The target is the YfcL protein of Catenovulum agarivorans, or possibly one domain of it, and the binder is a nanobody (VHH) of 122 residues.

Target sequence: MADAQAYLDKIESKLDQLNETCSDDMLFVIGYLRGHIMLSAGYLEMDGQFEIEAINQATEASLNKAIEAGELEEQDQKYVWDLWAELTQL

Starting nanobody: QVQLVESGGGVVQAGGSLRLSCAASGSISRIDLMAWYRQAPGNVRRLVAAIDAETGKTNYEDSVRGRFTISRDNAENTVSLQMNSLKPEDTAIYYCNVIFRLPKLPGFFSSWGQGTQVTVSS

Backbone model:
Amino acid sequence: MADAQAYLDKIESKLDQLNETCSDDMLFVIGYLRGHIMLSAGYLEMDGQFEIEAINQATEASLNKAIEAGELEEQDQKYVWDLWAELTQL
Amino acid sequence: QVQLVESGGGVVQAGGSLRLSCAASGSISRIDLMAWYRQAPGNVRRLVAAIDAETGKTNYEDSVRGRFTISRDNAENTVSLQMNSLKPEDTAIYYCNVIFRLPKLPGFFSSWGQGTQVTVSS
Repeated sequence: MADAQAYLDKIESKLDQLNETCSDDMLFVIGYLRGHIMLSAGYLEMDGQFEIEAINQATEASLNKAIEAGELEEQDQKYVWDLWAELTQL
Repeated sequence: QVQLVESGGGVVQAGGSLRLSCAASGSISRIDLMAWYRQAPGNVRRLVAAIDAETGKTNYEDSVRGRFTISRDNAENTVSLQMNSLKPEDTAIYYCNVIFRLPKLPGFFSSWGQGTQVTVSS
């Protein structure tokens, strides 16, 4: 079973690499997604449920809740979900 | 931009104590979670201690429980780690991590300090 911290480290490294391209739209998308991932993982780690599957499920729930609340325009929603799909296959 | 400044690392003999501090500066509307991680050479960075900035709930890695104490000062956006009864196995680079919200932006943001070296000699 893959290690959850190693998984997050790969995700953070990929996000850092993408930040090098630095368009304003993508900078926002990268930071937005990073925040949802890290907060979801952080609470799971505090609760002793720090596993890759749990992190992914909590992150998706967190994103869905924010989108239902109207936080993102449709284009940013597409960018966020496309980036998330890429990150989960690292 | 939010910046984290870590301090308090250094070299200490086994059995000694150190206090790490991490102050978040910049325009922050709210901090959600604060934590200390550590990374020994060739290893993955691991949680040492975390504190929920609102509730004060804490969690510790088993190997440091009873020896290390995380605390927060929400007014100064500061998290500290008191490290007692240090062992050579505690030698690592220690990083603070803060998850926070910014004024006028949705979502959460995560920032890492640059790290501070803690070396415990036998």

The site is largely helical. It includes a stretch of the target in which the hydrophobic Met38, Leu39 and Met46 lie among the glycines Gly35 and Gly42, with the acidic Asp3, Glu45, Asp47 and Glu71 also taking part. All structures here are computed, and the effect of each change on binding is judged by a model's score for the interface, not by measurement.

Residues are numbered sequentially along each chain, without an antibody numbering scheme. Mutations are always in the nanobody, and each design is built from and compared with the best so far, termed the incumbent.

## Design 1: positions 32 and 110

The pair p.Asp32Pro and p.Ser110Asn leaves predicted affinity essentially unchanged. In CDR1, proline rests on target Leu39, which aspartate only grazes. In CDR3, asparagine keeps the serine's contact with target Met38 and adds Arg34. Target Glu71 also gains a salt bridge from binder Arg101 and a hydrogen bond from the Gly107 backbone. These additions bring no net benefit, and the starting nanobody remains the incumbent.

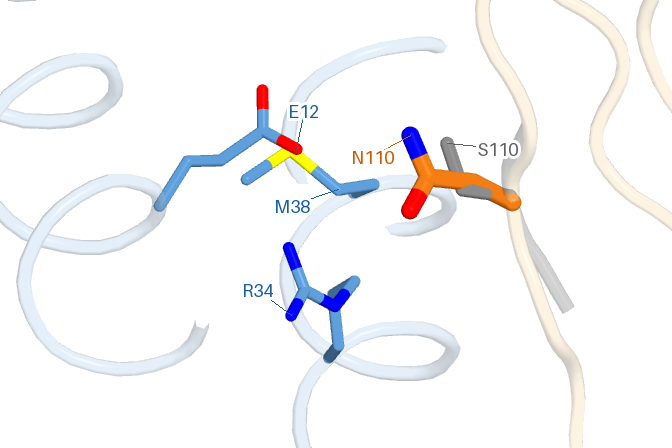
The p.Ser110Asn mutation beside target Glu12, Arg34 and Met38, with the old side chain gray, the new one orange and target residues blue. Throughout, dashed lines are the polar contacts of just the one model drawn; the text follows the consensus of the predictions, so the two can differ.

## Design 2: positions 58, 106 and 107

Combining p.Thr58Ala, p.Pro106Phe and p.Gly107Asn gives a design far inferior by the score. No reliable pose is obtained, so the new contacts are unknown. In the incumbent, Pro106 lies against target Tyr32 and Glu71, while Thr58 and Gly107 are peripheral. Proline restricts the backbone and glycine permits unusual turns, so replacing both may reshape CDR3. None of the mutations is kept.

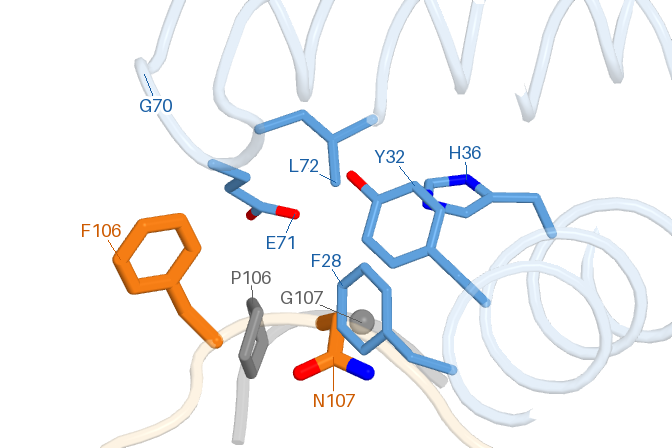
The p.Pro106Phe and p.Gly107Asn mutations near target Phe28, Tyr32, His36 and Glu71.

## Design 3: positions 33 and 106

With p.Leu33Thr and p.Pro106Ala, predicted affinity falls steeply, and the complex again cannot be modelled with confidence. Threonine is shorter and more polar than the leucine that covers target Gly42 and Met46, and alanine lacks the ring that meets target Tyr32. Either substitution could be responsible, and both are discarded.

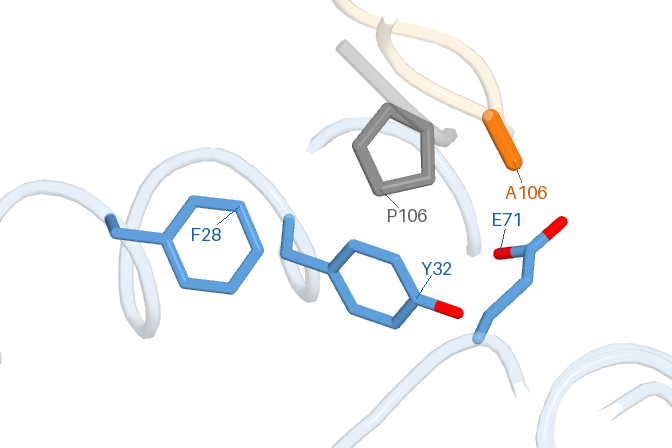
The p.Pro106Ala variant laid onto the earlier pose, with target Phe28, Tyr32 and Glu71.

## Design 4: position 59

The single CDR2 mutation p.Asn59Ile yields a predicted gain. Asparagine contacts target Met46 and forms a hydrogen bond to the backbone of Glu45; isoleucine gives up that bond and retains the methionine contact. A branched hydrocarbon may fit against Met46 well enough to outweigh the lost bond. This design becomes the incumbent.

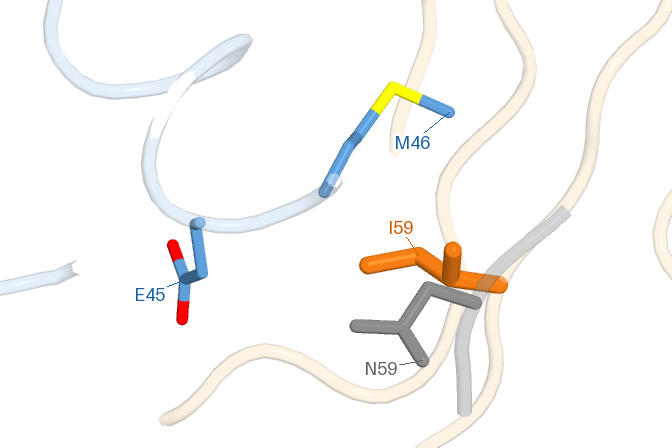
The p.Asn59Ile mutation beside target Glu45 and Met46.

## Design 5: position 110

On its own, p.Ser110Tyr is expected to hurt binding considerably. Like serine, tyrosine contacts target Arg34 and Met38, and it adds hydrogen bonds to Glu12 and Arg34. Elsewhere, however, binder Ala50 loses target Met46 and binder Pro106 loses target Tyr32. The ring may wedge the partners apart, so that local bonds come at the expense of the wider fit. Serine stays.

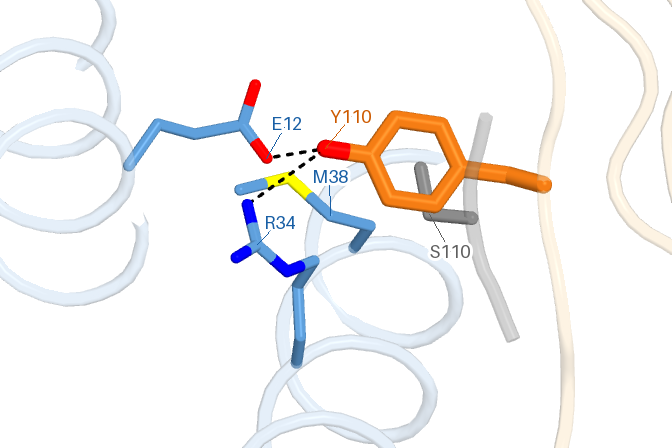
The p.Ser110Tyr mutation among target Glu12, Arg34 and Met38.

## Design 6: positions 59 and 108

The design carrying p.Ile59Leu and p.Phe108Lys ranks far lower and has no dependable pose. The first mutation exchanges isomers beside target Met46. The second removes an aromatic ring from target Gly35, His36 and Leu39 and puts a charge in its place. Lysine is chemically the likelier cause, although this pair cannot establish it. The incumbent stands.

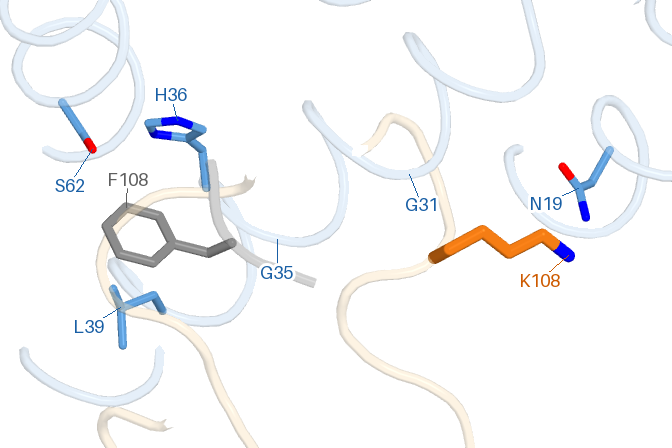
The p.Phe108Lys variant laid onto the earlier pose, with target residues including Gly35, His36 and Leu39.

## Design 7: positions 57, 99 and 108

A large predicted loss follows p.Lys57Leu, p.Ile99Gln and p.Phe108Asn. Leu57 still reaches target Met46 but cannot form the lysine's salt bridge with Asp47. In CDR3, the two amides abandon the packing of Ile99 on target Met38 and Leu39 and of Phe108 on Gly35, His36 and Leu39. The pose shifts, and binder Pro106 leaves target Tyr32. Polar groups seem poorly suited to this greasy patch, though the lost charge pair may also contribute. The design is set aside.

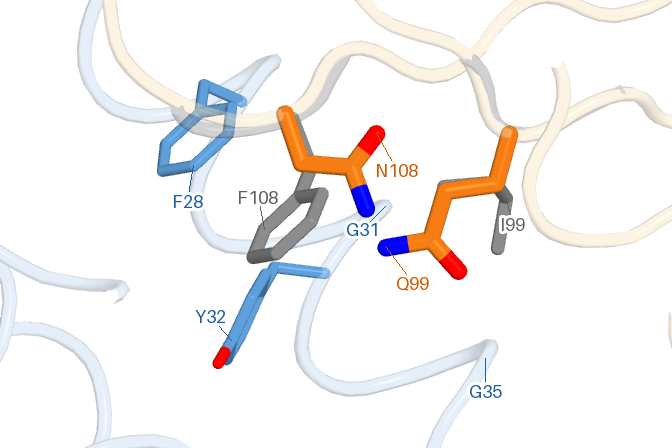
The p.Phe108Asn and p.Ile99Gln mutations near target Phe28, Gly31, Tyr32 and Gly35, with the old binder laid onto the new pose.

## Design 8: positions 50, 52 and 57

Introducing p.Ala50Phe, p.Asp52Ile and p.Lys57Tyr into CDR2 lowers predicted affinity sharply. All three original residues contact target Met46, but only Tyr57 does so afterwards: Phe50 moves to Met38 and Gly42, and Ile52 to Gly42 and Tyr43. In the shifted pose, binder Tyr37 finds target Glu12 and Arg34, while the salt bridges to target Asp3 and Asp47 disappear. The added bulk probably overfills the space around Met46, and the incumbent is retained.

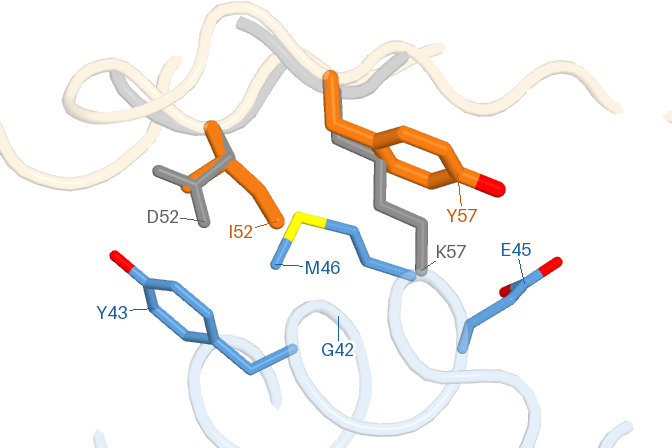
The p.Asp52Ile and p.Lys57Tyr mutations near target Gly42, Tyr43, Glu45 and Met46, with the old binder laid onto the new pose.

## Design 9: positions 33 and 58

Together, p.Leu33Tyr and p.Thr58Val are superior by the score. In the incumbent, Leu33 contacts target Leu39 and Gly42, whereas tyrosine spans Gly42 and Met46. Binder Asp32 now settles on target Leu39, and binder Asp52 on target Tyr43. Glycine leaves an opening on a helix that a flat ring can cover, and Val58, like threonine, only brushes Met46. Tyrosine is thus the more plausible contributor, but it is not isolated. Both mutations pass into the new incumbent.

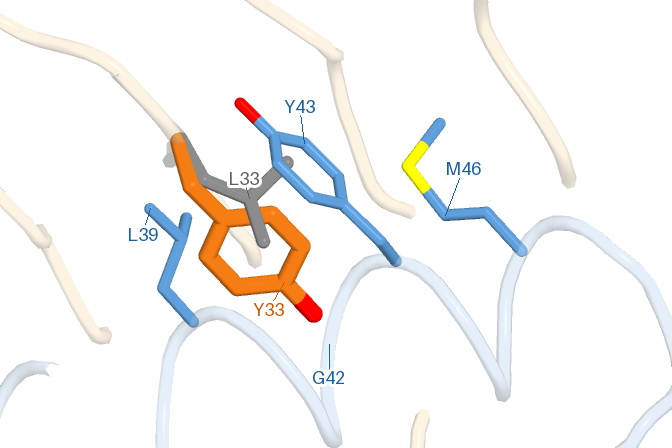
The p.Leu33Tyr mutation beside target Leu39, Gly42, Tyr43 and Met46.

## Design 10: positions 59 and 105

Predicted affinity falls with p.Ile59Asn and p.Leu105Arg. The restored asparagine contacts target Met46 without recovering its original hydrogen bond. Arg105 makes only glancing contact with target Phe28, where leucine has no stable partner, and binder Phe109 loses target Gly31. The result agrees with the earlier preference for isoleucine, though arginine may share the cost. Neither mutation is adopted.

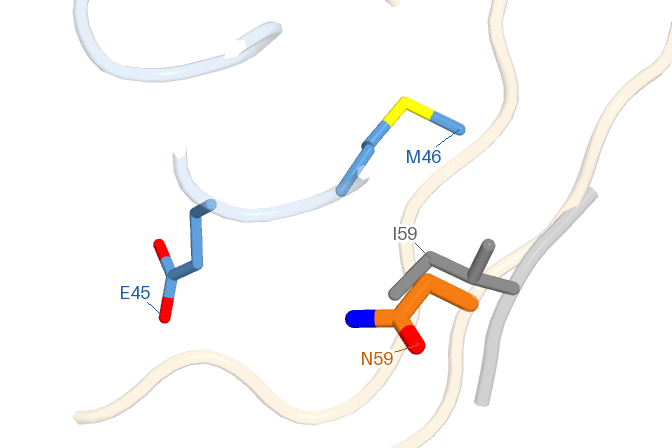
The p.Ile59Asn mutation next to target Glu45 and Met46.

## Design 11: positions 107 and 108

The neighbouring mutations p.Gly107Lys and p.Phe108Ile produce a marked predicted loss. Isoleucine meets the same target residues as phenylalanine, namely Gly35, His36 and Leu39. Lysine settles on target Phe28 and Gly31, the very contacts that binder Pro106 and Phe109 lose. A long side chain at 107 may displace its neighbours, and isoleucine may cover the helix less well than a ring. The incumbent is unchanged.

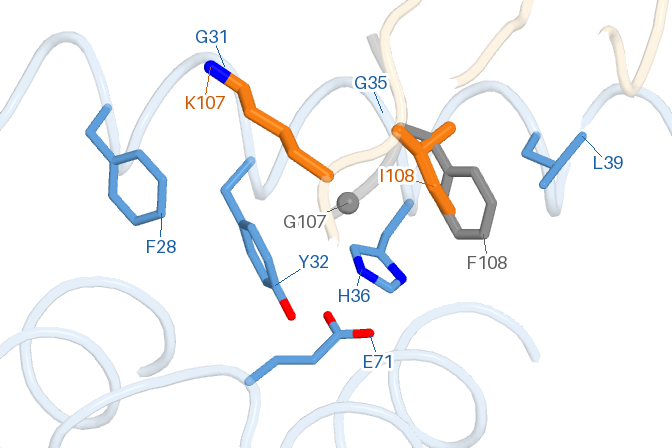
The p.Phe108Ile and p.Gly107Lys mutations with target residues including Phe28, Gly31, Gly35, His36 and Leu39.

## Design 12: position 59

Tested alone, p.Ile59Leu ranks level with the incumbent, which keeps its place. Both isomers lie against target Met46, so the position of the branch appears unimportant. This tolerance also points to p.Phe108Lys as the cause of the loss in design 6, albeit in a slightly different background.

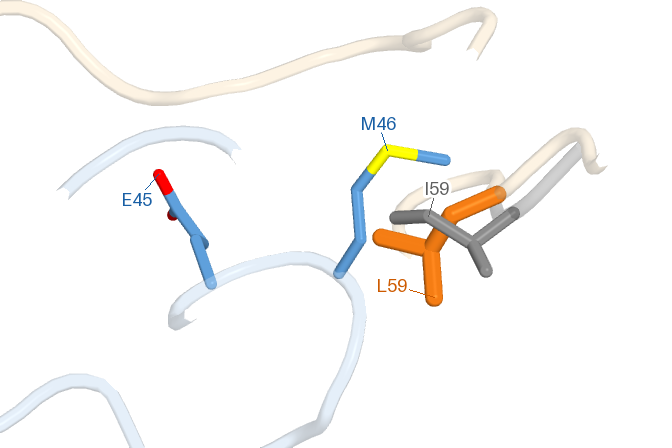
The p.Ile59Leu mutation alongside target Glu45 and Met46.

## Design 13: positions 32, 59 and 109

The combination of p.Asp32Ala, p.Ile59Asn and p.Phe109Arg ranks higher and becomes the incumbent. Ala32 keeps the contact with target Leu39 while shedding a charge, and Asn59 stays on Met46. Arg109 extends the phenylalanine's contact with target Gly31 to Tyr32. Binder Arg101 forms a salt bridge with target Glu71, although binder Phe108 loses target His36.

Since asparagine at 59 is less favored in design 4, the gain probably comes from position 32 or 109. Both changes make the nanobody more positive, which may suit an acidic target. The salt bridge alone is a doubtful explanation, because it also appears in design 1 without benefit.

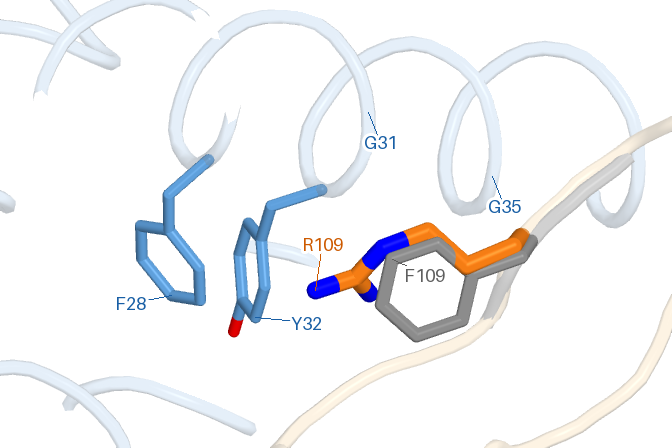
The p.Phe109Arg mutation near target Phe28, Gly31, Tyr32 and Gly35.

## Design 14: positions 33 and 109

The reversions p.Tyr33Leu and p.Arg109Phe are much inferior by the score. Tyrosine here spans target Leu39, Gly42 and Met46, while leucine reaches only Gly42, and binder Ala32 loses Leu39 as well. Phe109 keeps target Gly31 but trades Tyr32 for Phe28. At least one of Tyr33 and Arg109 therefore matters to the prediction, and both are retained.

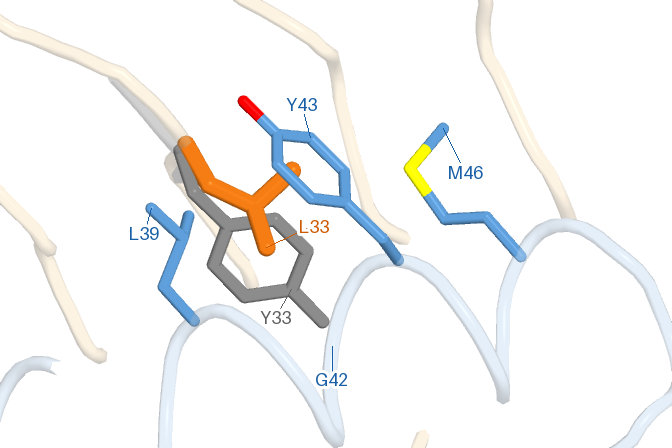
The p.Tyr33Leu mutation with target Leu39, Gly42, Tyr43 and Met46.

## Design 15: positions 52 and 110

Applying p.Asp52Tyr and p.Ser110Trp is expected to hurt badly, and no credible pose emerges. In the incumbent, Asp52 fits against target Tyr43 and Met46, and Ser110 against Arg34 and Met38. Crowding by the large rings is a reasonable inference, consistent with designs 5 and 8. Both mutations are rejected.

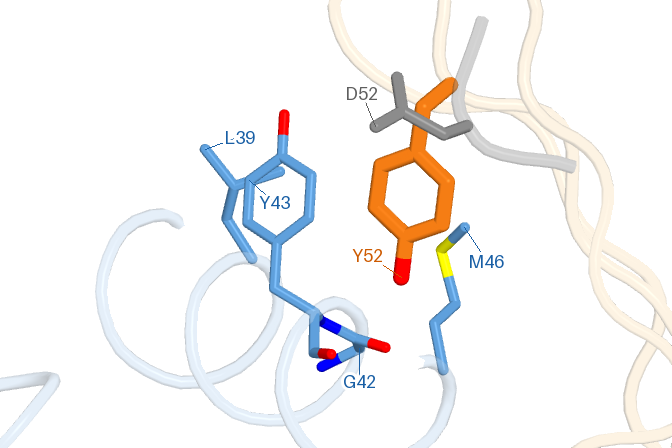
The p.Asp52Tyr mutation near target Leu39, Gly42, Tyr43 and Met46.

## Design 16: positions 33 and 108

With p.Tyr33Asp and p.Phe108Pro, the design ranks far below the incumbent and adopts a different pose. Asp33 only skims target Leu39, while Pro108 leaves Gly35 and Leu39 for faint contacts with Asn19 and Leu27. Removing both rings probably deprives the nanobody of its hold on the helix, and neither mutation is kept.

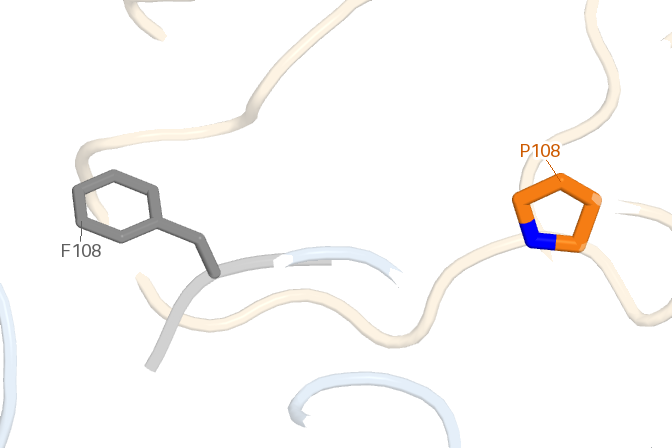
The p.Phe108Pro mutation, with the old binder laid onto the new pose and no target residue close enough to be drawn.

## What the predictions favor

Design 13 is the best overall, ranking far above the start with a confidently predicted interface. Its net mutations are p.Asp32Ala, p.Leu33Tyr, p.Thr58Val and p.Phe109Arg, position 59 having returned to asparagine.

Final nanobody: QVQLVESGGGVVQAGGSLRLSCAASGSISRIAYMAWYRQAPGNVRRLVAAIDAETGKVNYEDSVRGRFTISRDNAENTVSLQMNSLKPEDTAIYYCNVIFRLPKLPGFRSSWGQGTQVTVSS

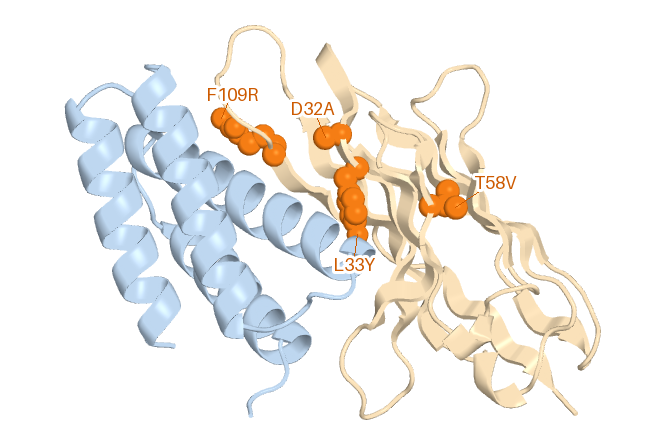
The final complex, with the target pale blue, the binder pale orange and side chains that differ from the start as orange spheres.

The predictions favor a hydrophobic core over the target helix, with binder Tyr33 across Leu39, Gly42 and Met46, Phe108 on Gly35 and Leu39, and Ile99 on Met38 and Leu39. Around target Met46, they favor compact residues at binder positions 50 and 52, while 59 accepts asparagine, isoleucine or leucine. At the margins, binder Arg46, Lys57 and Arg101 pair with target Asp3, Asp47 and Glu71, respectively, and the best design places Arg109 against target Tyr32 and the uncharged Ala32 against Leu39.

The changes to avoid, mostly inferred from combined mutations, are polar or charged replacements in the core, loss of Pro106 or Gly107, and bulk at 50 and 52. The clearest single warning concerns position 110, where the predictions favor a small side chain over a ring, even one that adds hydrogen bonds.